# Mutating a helical minibinder against a PaaX-like protein

The starting design was a 65-residue minibinder, and its target was a Patescibacteria protein containing a transcriptional repressor PaaX-like central Cas2-like domain.

Target sequence, possibly one domain of the protein: MKKNFGENLLIAIGEFSLAVWDVFSRESLSKKMLKMGGVDTRYFNRSLKRYENSGLIKSFKKDDKKYYQLTEKGFLKLNEHQIKKGFNLKQKRWDGRWRLVIFDVPEERKYAREALRRRLKFFKFFPFQKSVFVFPYPCEKEIRALGEYFKINDMIEIIITDCLGSRNEEIKSFFNL

Starting binder: MEKKKKELYQYLKRQVAFILFLFYNQIKEDSEDDEEAKKKFEKLKKKVEKEFEKDFKKRYKKLLQ

Backbone model:
């Protein structure tokens, strides 16, 4: 079993939100299908247990069947890995353009606004203004994923520019460009 | 009866979709050649879908008894 199996399991749970696993059937279709793909069912079940115990997924019951979904912690952990892959500064050549992430989130959604702000700071976006963050590399996919998760995607704009005015050199220095 | 058959079908189909998605990602990471990965996945997908149809028919008969 590959070391990336756990990450791919989290990705699958996130993609399907209502991922289904029949853990009570001895001859379940899921068990048969896992074996067809060479997946050890004990390892699969241990991975689910580990993620549930660490708070990355949670189970719930619908129509007398057990389902799994990502928790907020699980989504953010998965998003962190994807963002790091997309934002690997060592491997990227800069195109000379800036991505401005601009958001206008109403006060009744302030928790989502602050959560977005915290994620952008964590991933080393430059805080140009309170609700304007700057990044030198393409990031729309990752930002839209955060916006979709927090249900504020329609309140986020991404603008591409080659000029940041008087702060251009300061911000280039921040990113070591 | 038709409602229960639909519910069982949807339940099993979701399990299949989940597992196929997981397999695709695993095969992609194991392969350096996208064409090889696609061939491996399509072969596995056909086997899984065949087993799904077989299992669904077996379960549906049990529901009618």
């Amino acid at each position: 079993m590959k070391k990336n199996f756990g990450e791919n399991l989290l990705i699958a749970i996130g993609e399907f939100s209502l991922a289904v696993w029949d853990v009570f059937s001895r001859e379940s279709l899921s068990k048969k299908m896992l074996k067809m793909g060479g997946v050890d069912t004990r390892y699969f079940n241990r991975s689910l247990k580990r993620y549930e115990n660490s708070g990355l997924i949670k189970s719930f019951k619908k129509d007398d069947k057990k389902y799994y979904q990502l928790t907020e912690k699980g989504f953010l952990k998965l998003n962190e890995h994807q963002i790091k892959k997309g934002f690997n500064l060592k491997q990227k050549r800069w195109d000379g353009r800036w991505r401005l992430v601009i958001f206008d989130v109403p006060e009744e959604r302030k928790y989502a606004r602050e959560a977005l702000r915290r994620r952008l700071k964590f991933f080393k976006f430059f805080p140009f203004q309170k609700s304007v963050f700057v990044f030198p590399y393409p990031c729309e996919k990752e930002i839209r994923a955060l916006g979709e998760y927090f249900k504020i995607n329609d309140m986020i704009e991404i603008i591409i520019t080659d000029c940041l005015g008087s702060r251009n050199e300061e911000i280039k220095s921040f990113f070591n460009l | 009866m038709e409602k229960k058959k639909k519910e069982l079908y949807q339940y099993l189909k979701r399990q299949v979709a989940f597992i196929l998605f997981l397999f695709y990602n695993q095969i992609k990471e194991d392969s350096e050649d996208d064409e090889e990965a696609k061939k491996k996945f399509e072969k596995l997908k056909k086997k899984v879908e065949k087993e799904f149809e077989k299992d669904f028919k077996k379960r549906y008969k049990k529901l009618l008894q």

Binder helix 1 supplied most of the interface. Its F18, F21 and L22 lay against a largely helical stretch of the target from F5 to F16, while I19 and F23 met target M33 and L34. Its polar end reached target K2, N4 and N8. From helix 2, binder L44, V48, E51 and D55 covered the target between L29 and G37.

All structures and outcomes here were predicted computationally, and none was measured.

## 1. F21K, D30E

Against the starting design, this mutant was a tie in predicted binding. Binder F21 had rested on target I11, A12, E15 and F16. Lysine gave up I11 but formed a salt bridge to E15, perhaps an even trade of packing for charge pairing. Binder E30 kept the aspartate's bridge to target K2. Neither mutation was retained.

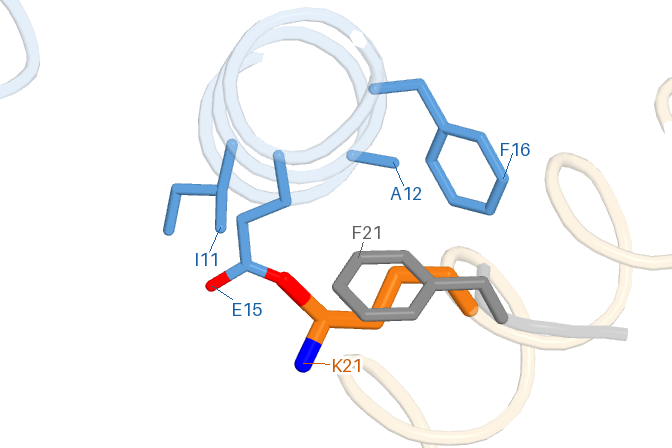
F21K beside target I11, A12, E15 and F16, with the old side chain gray, the new one orange and target residues blue. Only one of the repeated predictions is pictured each time, with dashes for its possible hydrogen bonds; the text counts only contacts that most of the models share.

## 2. E29S

The E29S substitution enhanced predicted affinity and was carried forward. The glutamate had hydrogen-bonded to target N4 and N8. Serine kept only the N8 bond, and the backbone of binder N25 gained a bond to the same asparagine. A shorter polar side chain may have let the helix settle more comfortably there.

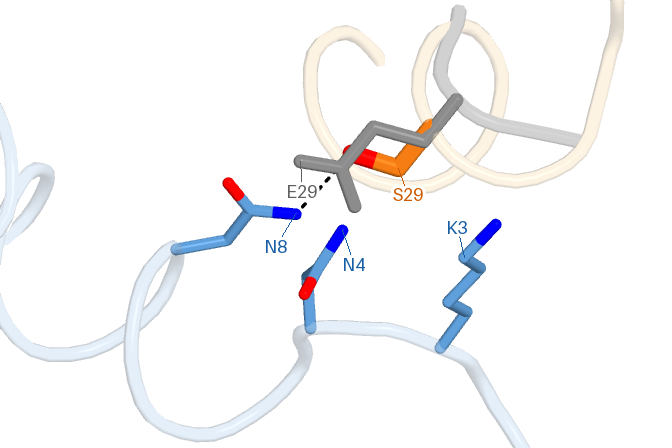
E29S with target K3, N4 and N8.

## 3. F21R, N25L

Placed in the best design so far, this pair shifted modelled binding favorably, and both were kept. Binder R21 paired with target E15 while still leaning on F16. L25 preserved the backbone bond to target N8 and extended onto I11 and A12, which the phenylalanine had covered. The mutations may have been complementary, one matching the charge and the other covering the nonpolar surface, but neither was tested alone.

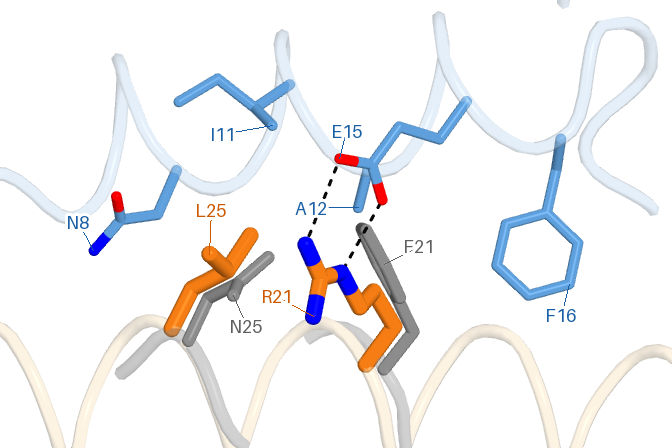
F21R and N25L with target N8, I11, A12, E15 and F16.

## 4. Q15K, R21E, F23G, L44Q

Predicted binding after these mutations was greatly reduced, and they were discarded. The mutant could not be placed reliably, leaving only the old contacts to reason from. Glycine removed the ring that lay on target M33, L34, G37 and V39, and binder E21 would have faced the like-charged target E15. Binder Q15's hydrogen bond to target S30 and L44's contact with target G37 were also at risk.

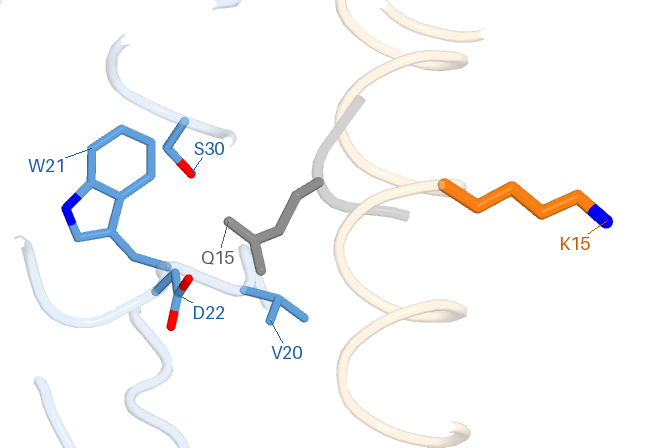
Q15K laid onto the earlier design's pose, with target V20, W21, D22 and S30.

## 5. F23Y, L25Q

In this comparison, the computed advantage went to the best design so far, by a wide margin. No trustworthy arrangement of the complex emerged. Both mutations added polar groups at mostly nonpolar contacts, binder F23's near target L34 and V39, and L25's with target I11 and A12. Burying either group without a partner could have been costly.

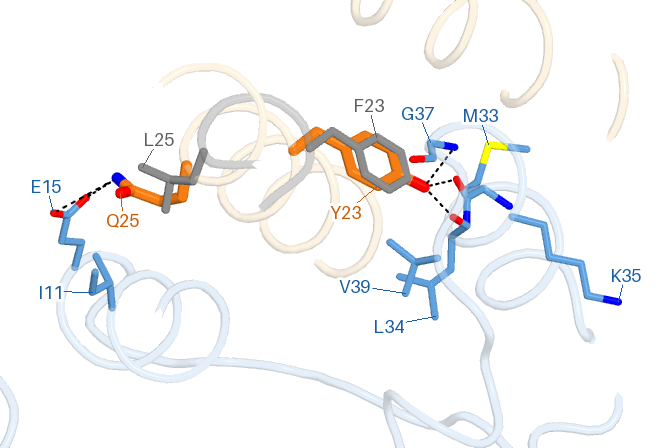
F23Y and L25Q with target I11, E15, M33, L34, G37 and V39.

## 6. Y11F, Q15G, F18I, L22Y

These substitutions sharply reduced expected affinity and were dropped. The binder's position became uncertain. Its F18 and L22 had occupied a hydrophobic surface including target F5, L9, I13 and F44, where isoleucine might have left a gap and tyrosine buried a hydroxyl. Glycine also removed the side chain bonded to target S30 and tends to destabilize helices. The individual effects, including that of Y11F, could not be separated.

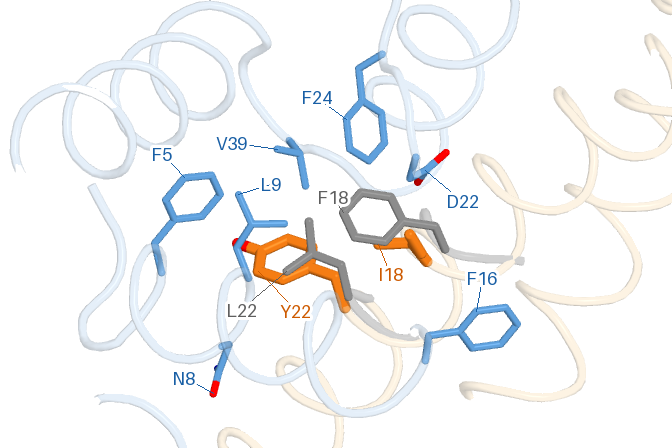
F18I and L22Y with target F5, N8, L9, F16 and V39.

## 7. L12V

Introducing L12V shifted predicted binding unfavorably, so leucine stayed. The shorter valine only grazed target L29, and binder R14 lost its hydrogen bonds to the target backbone at F16 and L18. Those losses need not have been the cause, since valine is also a poorer helix former.

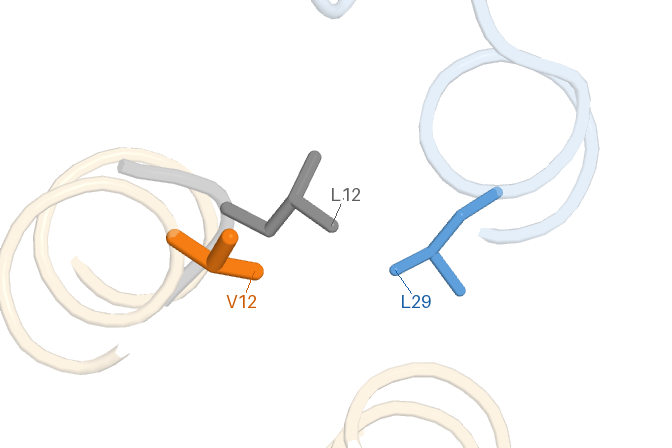
L12V beside target L29.

## 8. Y11M, A17L

Modelled binding after this pair was essentially unchanged, and neither was adopted. Binder M11 kept the tyrosine's contact with target K65 and exchanged V20 for W21. L17 met target F16, just as alanine had. Both sites seemed to tolerate another hydrophobic shape.

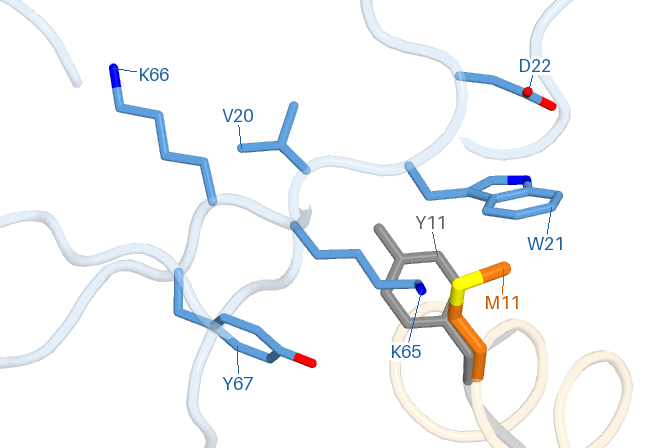
Y11M with target V20, W21, D22, K65, K66 and Y67.

## 9. V16A, S29D, D30E, R59Q

Set against this mutant, the best design so far held the predicted advantage. Binder D29 bonded to target N4 and N8 and formed a salt bridge with K85, while binder A16 touched target M33. However, position 30 lost target K2, and position 59 lost its bond to the backbone of target E27. The added polar contacts apparently did not offset the other changes.

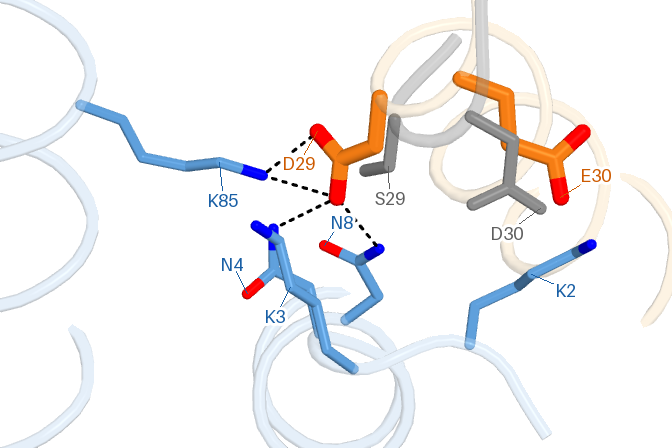
S29D and D30E with target K2, K3, N4, N8 and K85.

## 10. V16L

The V16L substitution was about neutral for computed affinity and was not kept. Leucine sat against target M33, which valine had only brushed, but binder R14 lost its contacts with target F16, L18 and V20. The same losses had accompanied L12V, so they alone probably did not explain that earlier result.

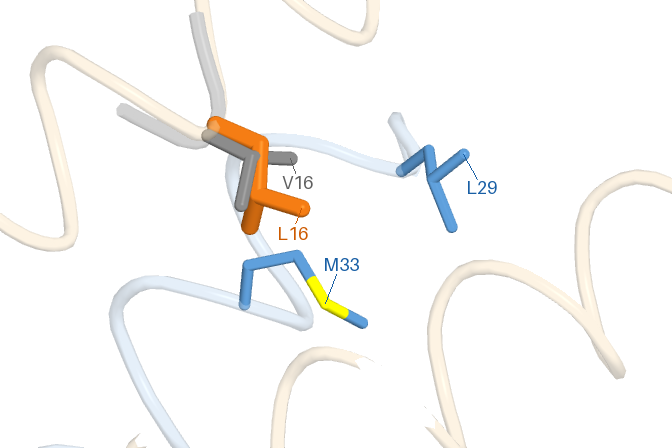
V16L with target L29 and M33.

## 11. F18W

In the best design so far, F18W caused a large unfavorable shift in predicted binding and was rejected. The phenylalanine had nestled among target A12, I13, F16, A19 and F44, whereas the mutant found no convincing fit. The pocket was probably too tight for the larger indole ring.

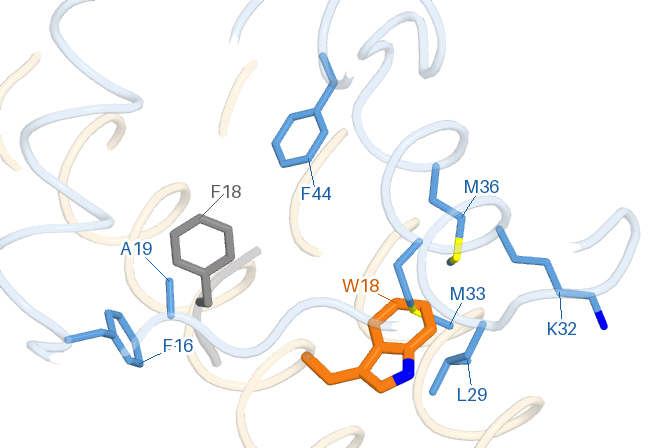
F18W laid onto the earlier design's pose, with target F16, A19, L29, M33 and F44.

## 12. L22F, D30E

Predicted binding improved after these mutations, and both were carried forward. Binder F22 met the same target residues as leucine had, F5, N8, L9 and F44, while binder I19 gained target W21 and F44. E30 scarcely reached target K2. Fuller packing among aromatic neighbors was a plausible explanation, although L22F was not isolated.

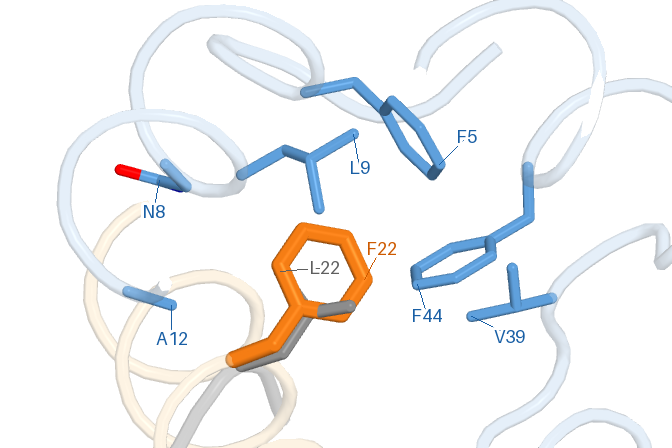
L22F with target F5, N8, L9, A12, V39 and F44.

## 13. F23W, K47Y

The modelled comparison strongly favored the best design so far. Binder W23 hydrogen-bonded to the backbone of target M33 and still lay on G37 and V39, and Y47 contacted target M36 more fully than lysine had. Yet binder I19 lost target L34 and F44, suggesting that the added bulk displaced neighboring packing.

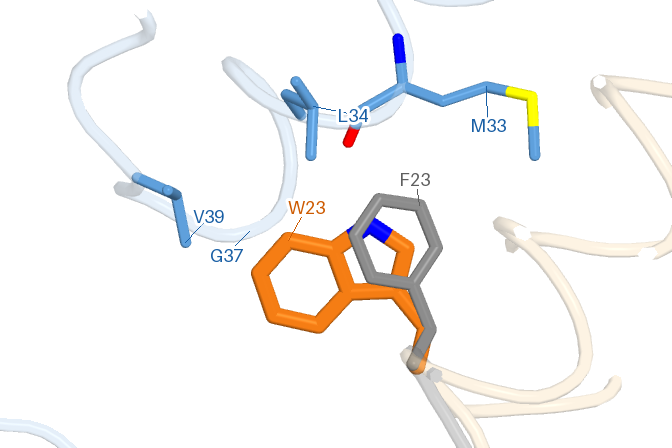
F23W with target M33, L34, G37 and V39.

## 14. Y11D, R21K, Q26E, V48I

Together these substitutions were neutral for predicted affinity, and none was retained. Binder D11 gained a salt bridge to target K65 but lost V20 and K66, while K21 lacked the arginine's bridge to target E15. Binder E26 and I48 kept their predecessors' contacts. Gains and losses may have cancelled, or each may have mattered little.

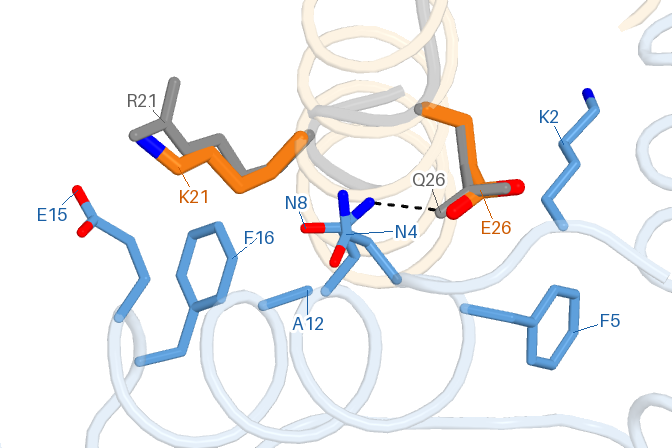
R21K and Q26E with target F5, N8, A12, E15 and F16.

## 15. R14W, I19F, L44Y, F52M

Added to the best design so far, this set shifted computed binding favorably and was kept. Binder F19 retained target M33, L34 and F44, exchanging W21 for S30. Y44 kept target M36 and G37, and added packing and a backbone hydrogen bond at M33. Binder M52 stayed on target L29, while W14 made no lasting contact. Better coverage around target M33 may have outweighed the loss of the arginine's contacts, though no single mutation could be credited.

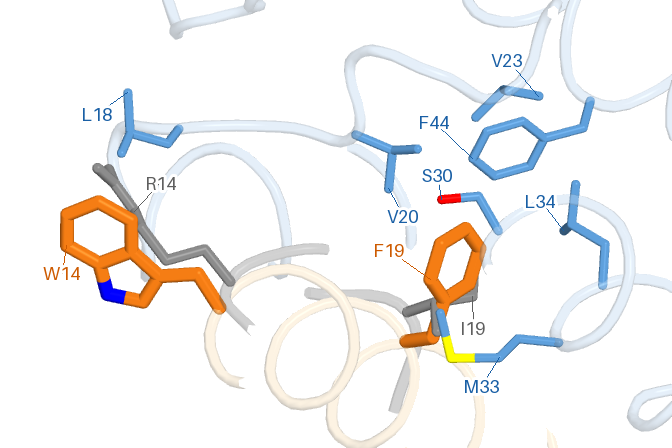
I19F and R14W with target L18, V20, S30, M33, L34 and F44.

## What the target wanted

Mutant 15 was the best overall, with far better predicted binding than the start. It carried R14W, I19F, F21R, L22F, N25L, E29S, D30E, L44Y and F52M.

Final binder: MEKKKKELYQYLKWQVAFFLRFFYLQIKSESEDDEEAKKKFEKYKKKVEKEMEKDFKKRYKKLLQ

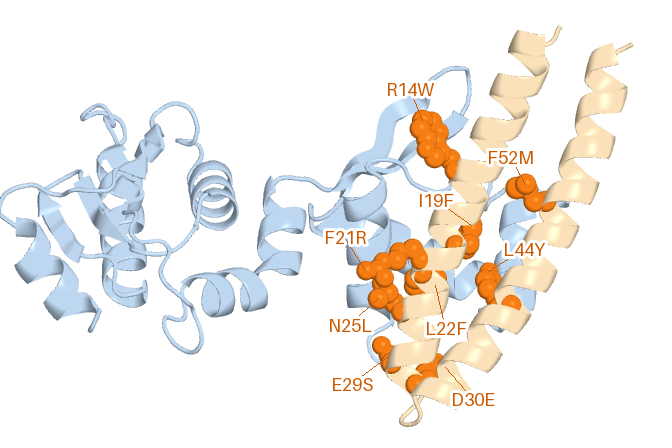
The final complex, with the target pale blue, the binder pale orange and side chains that differ from the start as orange spheres.

The predictions favored a hydrophobic core of phenylalanines at binder positions 18, 19, 22 and 23, covering target F5, F16, M33, L34 and F44. Around it they favored a small polar residue at 29 for target N8, arginine at 21 for target E15, leucine at 25 for target I11, and tyrosine at 44 for target M33. Of the retained mutations, only E29S was tested alone. Binder positions 11, 17 and 48 appeared more forgiving.

The predictions argued against tryptophan at 18 and valine at 12. Every mutant that replaced binder F18 or F23 fared far worse, although most carried other mutations too. An extra hydrogen bond or salt bridge did not reliably improve modelled binding, and preserving the fit of the aromatic core appeared to matter more.